# Reading a nanobody interface with adenylate kinase

The starting design is a 125-residue nanobody that sits against its target, adenylate kinase, mainly through its CDR2 and CDR3 loops.

Target sequence: MEGLGLILLGPPGSGKGTQAELFENRLGLKKISTGDILRDAIRKGTELGKLAKEHINRGELVPDDVVVALVEEALKKTSDGYILDGFPRTIEQAKRLDRILEKLGKKLDAAVLFAVPDEEIIKRLSARRVCPKCHAVYNMVTKPPKRDEICDICGTPLVMRDDDKPETVRRRIEVYRRDTEPLVDFYRNRGLLVEVKAVGDPEEVFNFIIGALKK

Starting nanobody: EVQLVESGGGVVQPGGSLRLSCAASGFDFEDALMYWYRQAAGIERELIAYIWLDFVTYYVDSVKGRFTISRDNSENTMYLQMNSLRAEDTGLYYCARAPDLDAIYRPGREEYIHWGQGTLVTVSS

CDR2 lies against the helices carrying target I42, K53 and I56, while CDR3 reaches from target L61 and R89 to the helix carrying target R172 and Y176. Target residues are always labelled as such; all others are the nanobody's. Numbering runs sequentially along each chain, without an antibody scheme.

All structures and outcomes here are computed, not measured, and real binding may differ. Each candidate is made from the incumbent, the best design so far, and compared with it.

## CDR2 and CDR3 across the site

D100 forms a salt bridge with target R89, and R106 only grazes target L61, R89, T90 and D179. Does a candidate with D100Y and R106V bind better or worse than the incumbent?

Prediction: Far worse, and no reliable binding pose emerges. Losing the acid beside target R89 is a plausible cause, but the two mutations cannot be separated.

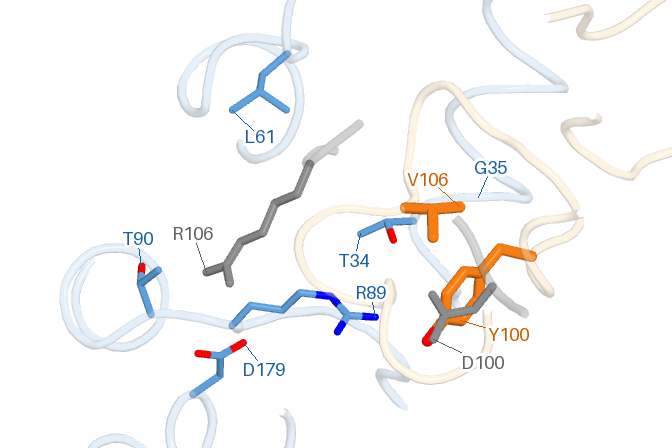
D100Y and R106V are overlaid on the incumbent's pose near target L61, R89 and D179, with old side chains gray, new ones orange and target residues blue. In every panel, a dashed line is a polar contact in that particular model; the discussion ignores those that don't recur across predictions.

V56 rests against target I56, while I113 brushes target R172. Is the effect of V56N with I113E on affinity positive, negative or null?

Prediction: Strongly negative. The new contacts are uncertain. A polar amide may suit target I56 poorly, though the added charge at 113 could also contribute.

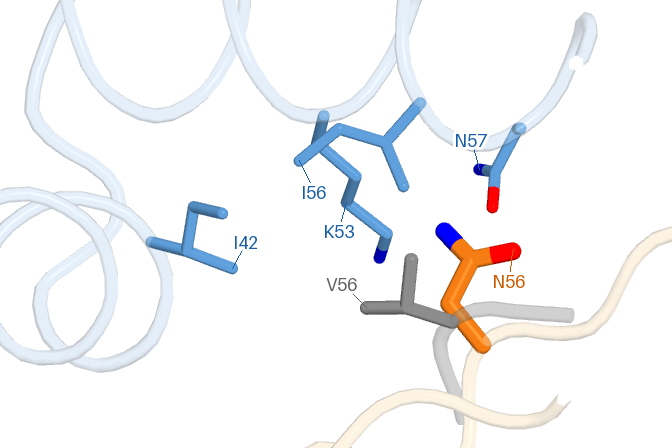
V56N is overlaid on the incumbent's pose near target I42, K53, I56 and N57.

F55 lies against target I42 and K53. Does the F55I candidate bind more tightly than the incumbent?

Prediction: No, about as tightly, so F55 stays. I55 only skims target I42, K53 and N57, and Y105 loses contact with target Q93. An aromatic ring appears dispensable at 55.

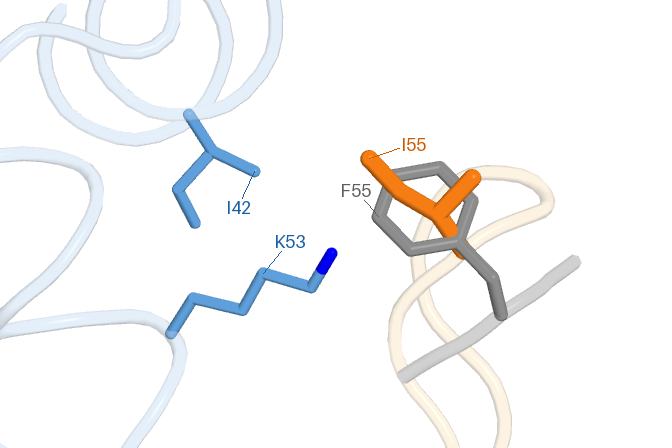
F55I is shown beside target I42 and K53.

F55Y adds a hydroxyl to the same ring beside target I42 and K53. Does binding improve or drop?

Prediction: Binding drops. The hydroxyl may be awkward to accommodate, but without a dependable pose the contacts cannot explain the loss.

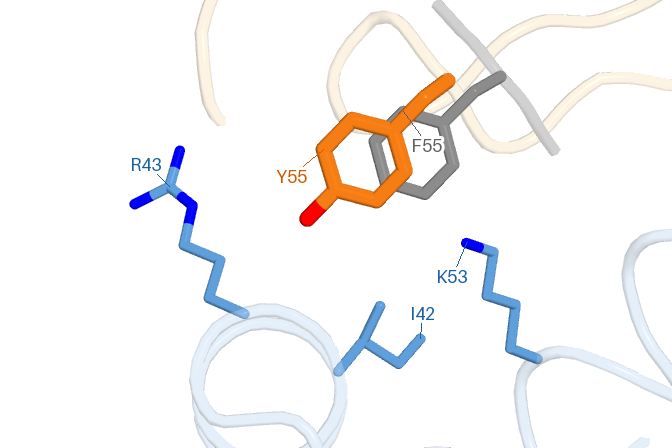
F55Y is shown with target I42, R43 and K53.

Y50 presses against target I56 and hydrogen-bonds to its backbone, while Y112 meets target Y176. What effect do Y50T and Y112V together have on affinity?

Prediction: A negative one, with the nanobody's placement left uncertain. Both short replacements probably lack the reach of tyrosine, and either could account for the decline.

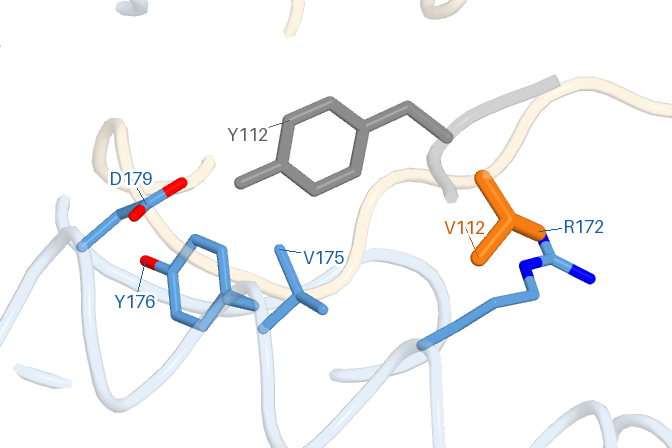
Y112V is overlaid on the incumbent's pose near target R172, V175 and Y176.

Y50T again replaces the ring against target I56, now alongside P107F, at a proline that touches target L61. Is this candidate the tighter binder?

Prediction: No, it binds far less tightly and has no trustworthy pose. Phenylalanine may crowd the site or alter a loop that proline stiffens, but its share cannot be separated from that of Y50T.

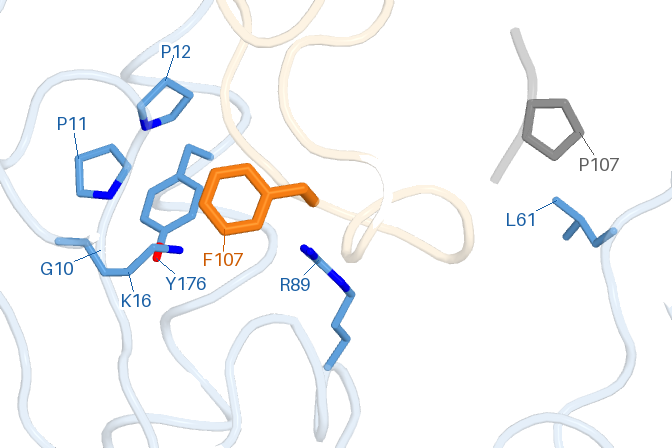
P107F is overlaid on the incumbent's pose near target P12, L61, R89 and Y176.

D100 pairs with target R89, while E111 touches target V175 and uses its backbone to hydrogen-bond to target R172. Is binding better or worse with D100Y and E111I?

Prediction: Far worse, with no clear placement. Both candidates containing D100Y fare badly, which suggests that the salt bridge from D100 matters, although neither tests it alone.

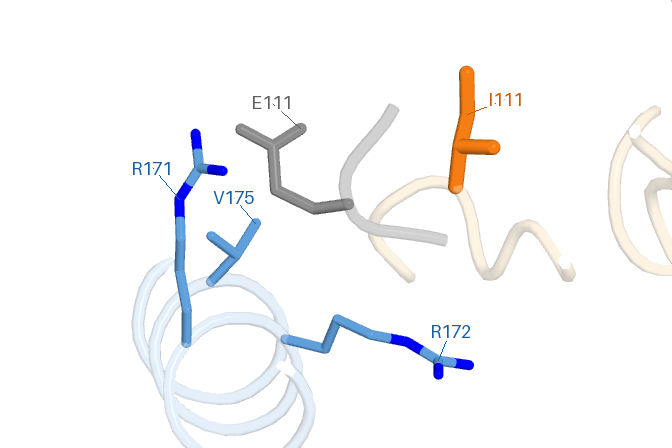
E111I is overlaid on the incumbent's pose beside target R171, R172 and V175.

R109 forms a salt bridge with target D179 but also sits near the positive target R178. Is the effect of R109K positive, negative or null?

Prediction: Essentially null, so R109 stays. K109 holds no lasting contact, P107 leaves target L61 and E111 leaves target V175, while D102 gains a hydrogen bond to target T34. The original bridge may be worth little because repulsion nearby offsets it.

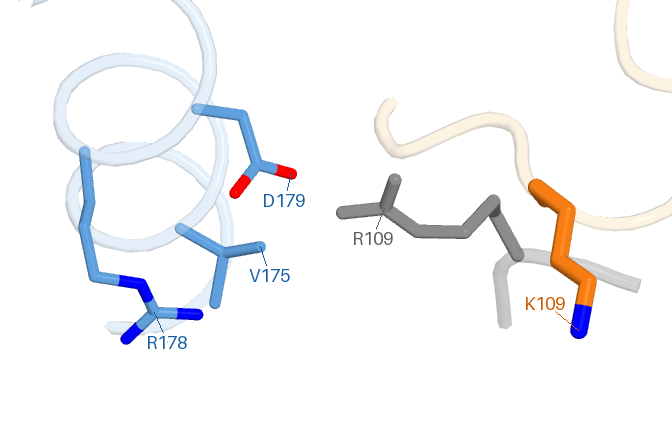
R109K is shown with target V175, R178 and D179.

## Around the CDR2 face

Y58 lies across target R58 and G59, where a helix gives way to a loop. Does Y58G tighten binding?

Prediction: No, it weakens binding greatly, and the pose becomes unreliable. Glycine removes the ring's broad packing surface and loosens the backbone, either of which could unsettle CDR2.

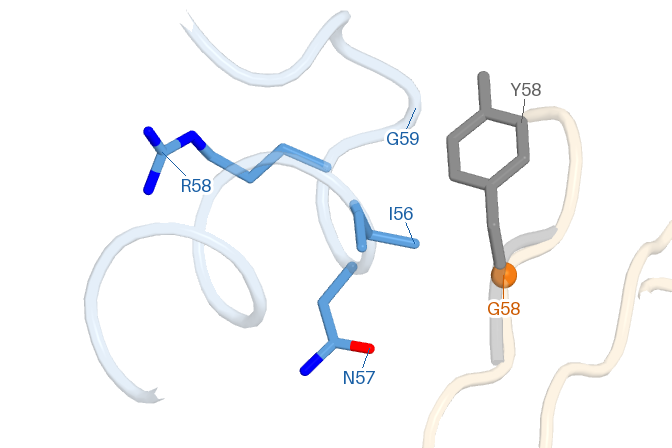
Y58G is overlaid on the incumbent's pose near target N57, R58 and G59.

V56 touches target I56, and D102 nestles against target R89 in a salt bridge. Does a candidate with V56F and D102Q bind better or worse?

Prediction: Far worse. No convincing pose shows the new contacts. Phenylalanine may be too bulky at 56, and neutral glutamine cannot keep the charge pair, so both are suspects.

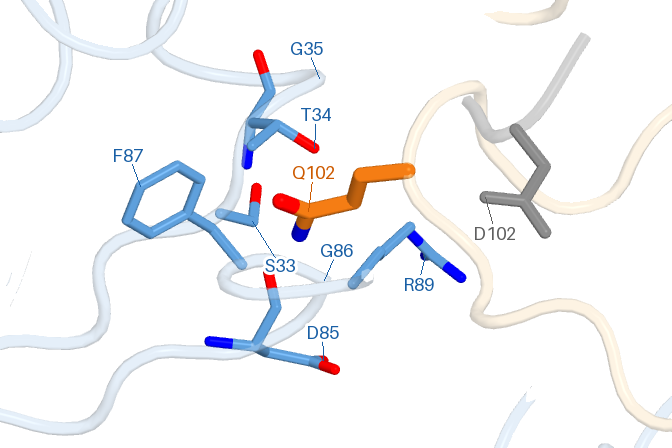
D102Q is overlaid on the incumbent's pose near target T34, G86 and R89.

F55G removes the side chain that meets target I42 and K53. Is its effect on affinity positive, negative or null?

Prediction: Strongly negative, with no settled placement. Since isoleucine is tolerated, the likely problem is having no side chain at all, or a more flexible backbone.

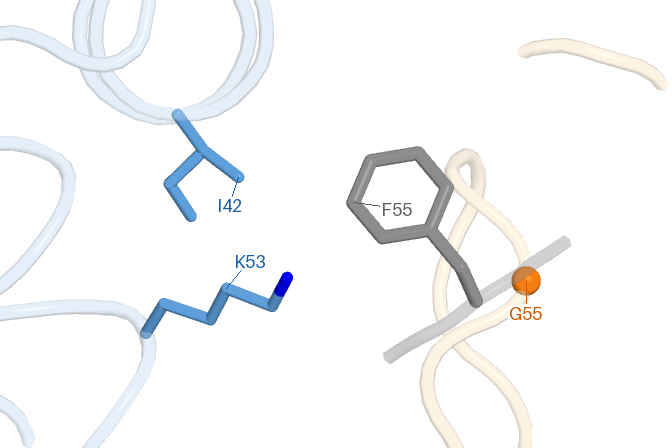
F55G is overlaid on the incumbent's pose beside target I42 and K53.

Y58 covers target R58 and G59, and R109 pairs with target D179. Do Y58S and R109N give tighter binding?

Prediction: No, far weaker binding, and the pose is doubtful. The earlier single mutations point toward the lost ring at 58, though R109N may add to the cost. The starting design remains the incumbent.

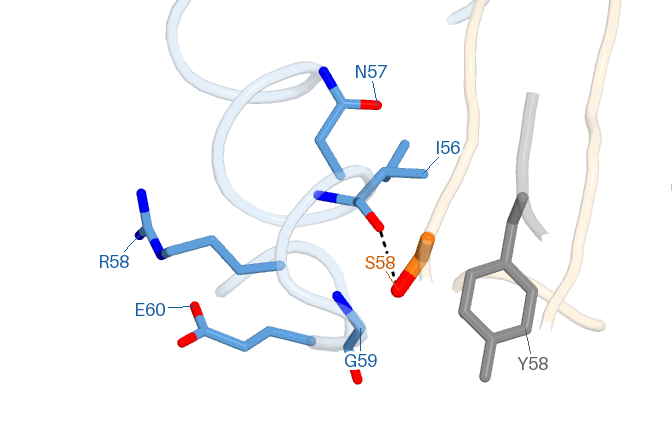
Y58S is shown with target N57, R58, G59 and E60.

## The middle of CDR3 and the helical patch

I104 touches target I56. I104L keeps the side chain's size but moves its branch point. Does this candidate bind better or worse than the incumbent?

Prediction: Far better, and this candidate becomes the incumbent. L104 contacts both target L38 and I56 and forms a backbone-to-backbone hydrogen bond with target V62. Y105 trades its contact with target Q93 for a hydrogen bond to the backbone of target G86. R106 settles against target R89 despite their like charges, and D31 loses its packing against target R39. Branching farther from the backbone probably lets the loop seat more closely.

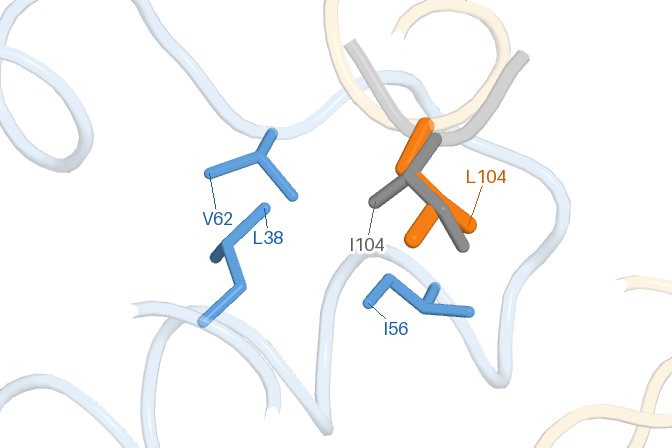
I104L is shown with target L38, I56 and V62.

In this incumbent, D31 of CDR1 pairs with target R39, while R106 lies against target R89 and pairs with target D179. What effect do D31E and R106Y have on affinity?

Prediction: About null, so neither is kept. E31 bridges to target R39 and R43. Y106 rests against target R89 and Q93, hydrogen-bonding to the latter and to the backbone of target G86. Meanwhile Y105 loses its bond to that backbone, Y112 its bond to the backbone of target Y176, and E111 its contact with target V175. Gains and losses may cancel.

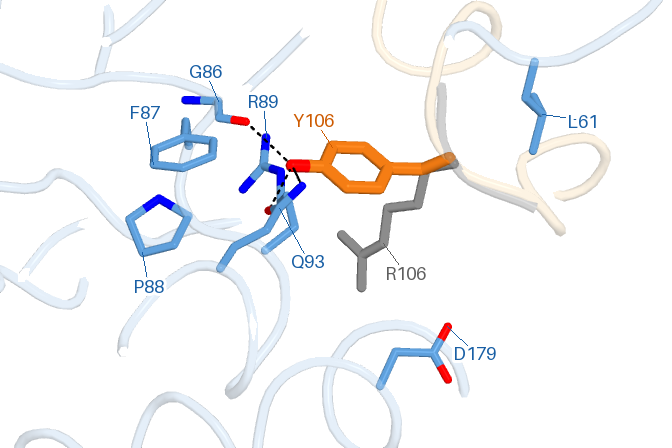
R106Y is shown with target G86, R89, Q93 and D179.

F55 meets target I42 and K53. Y105 touches target T34 and V67 and hydrogen-bonds to the backbone of target G86. Does a candidate with F55D and Y105F bind more tightly?

Prediction: Yes, more tightly, and both mutations join I104L in the incumbent. D55 forms a salt bridge with target K53, and F105 nestles among target T34, G35, L38, V62, V67 and R89. D31 gains a bridge to target R43, V56 reaches target K53 and D102 packs against target R89, while W52 leaves target I56. Charge pairing may stand in for packing at 55, and a ring without a hydroxyl may suit the largely nonpolar pocket around 105. Neither mutation can take the credit alone.

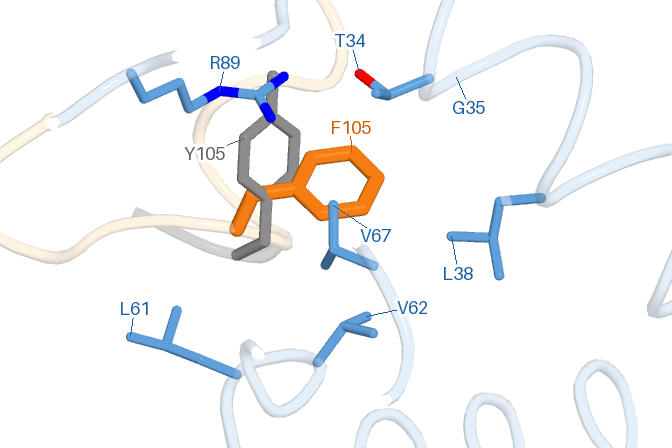
Y105F is shown among target T34, L38, V62, V67 and R89.

## The charged rim and the start of CDR3

D54 has no persistent contact with the target. D54E lengthens its side chain and keeps the charge. Does this candidate bind the target better or worse than the incumbent?

Prediction: Neither; it is about the same, and D54 stays. E54 reaches target R43 in a salt bridge, but the cost of ordering a flexible side chain and displacing water may offset the attraction.

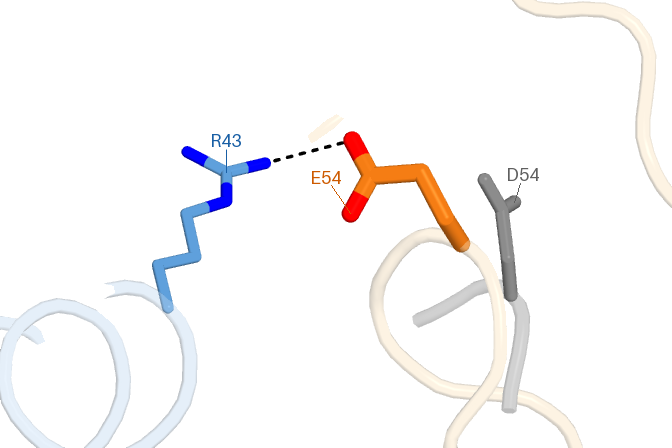
D54E is shown beside target R43.

P99 rests against target P12. Is the effect of P99R on affinity positive, negative or null?

Prediction: Roughly null, so P99 stays. R99 pairs with target D163 but also lies against the positive target R172. R109 gains contact with target V175, while E111 packs against target R171 and loses its backbone hydrogen bond to target R172. Repulsion and the lost bond may balance the new bridge.

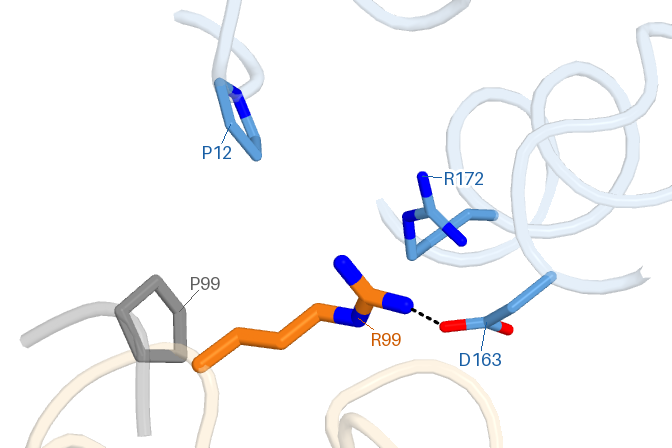
P99R is shown with target P12, D163 and R172.

L101 covers target G35, and A103 lightly brushes target L61. Does a candidate with L101T and A103P bind more tightly?

Prediction: No, less tightly, and the incumbent stands. The backbone of T101 hydrogen-bonds to target T34, which P103 also touches, while W52 and L53 gain contact with target I56 and R43, respectively. However, L104 loses its backbone bond with target V62, and F105 leaves target L38 and V62. Together the mutations seem to shift CDR3 out of its close fit.

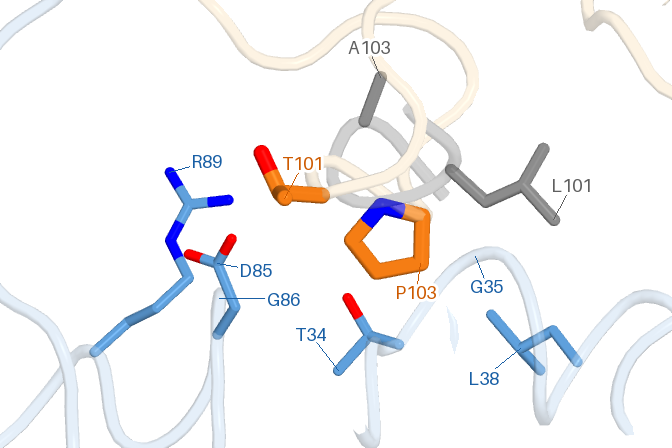
L101T and A103P are shown near target T34, G35 and L38, with the incumbent overlaid on the candidate's pose.

## The interface as a whole

The best design overall carries F55D, I104L and Y105F. It is predicted to bind far better than the start, with moderate confidence in its modelled interface.

Final nanobody: EVQLVESGGGVVQPGGSLRLSCAASGFDFEDALMYWYRQAAGIERELIAYIWLDDVTYYVDSVKGRFTISRDNSENTMYLQMNSLRAEDTGLYYCARAPDLDALFRPGREEYIHWGQGTLVTVSS

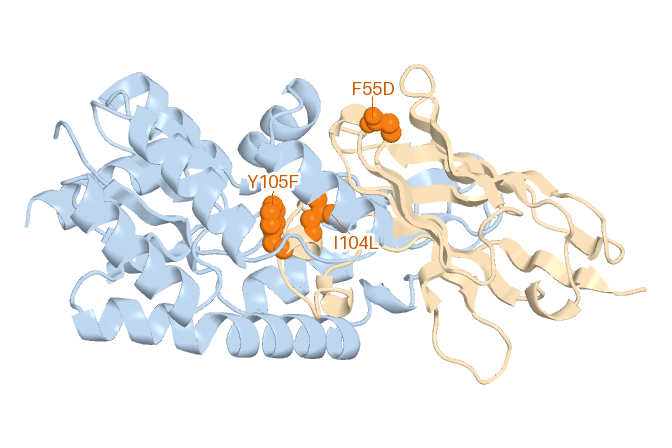
The final complex shows the target in pale blue and the nanobody in pale orange, with the side chains from F55D, I104L and Y105F as orange spheres.

The predictions favor a CDR3 that fits nonpolar side chains against target L38, I56, V62 and V67: leucine at 104, with its backbone bonded to target V62, and phenylalanine at 105. They also favor keeping acids at 100 and 102 near target R89, though that evidence comes from paired mutations.

In CDR2, they favor tyrosine at 58 over target R58 and G59 and, less certainly, Y50 and V56 against target I56. Position 55 accepts phenylalanine or isoleucine, or, alongside Y105F, an aspartate facing target K53.

They argue against glycine or tyrosine at 55, very small residues at 58, and combining L101T with A103P. Extra salt bridges from 31, 54 or 99 bring no clear predicted gain in these candidates, so the priority is a closely seated CDR3 supported by CDR2 packing.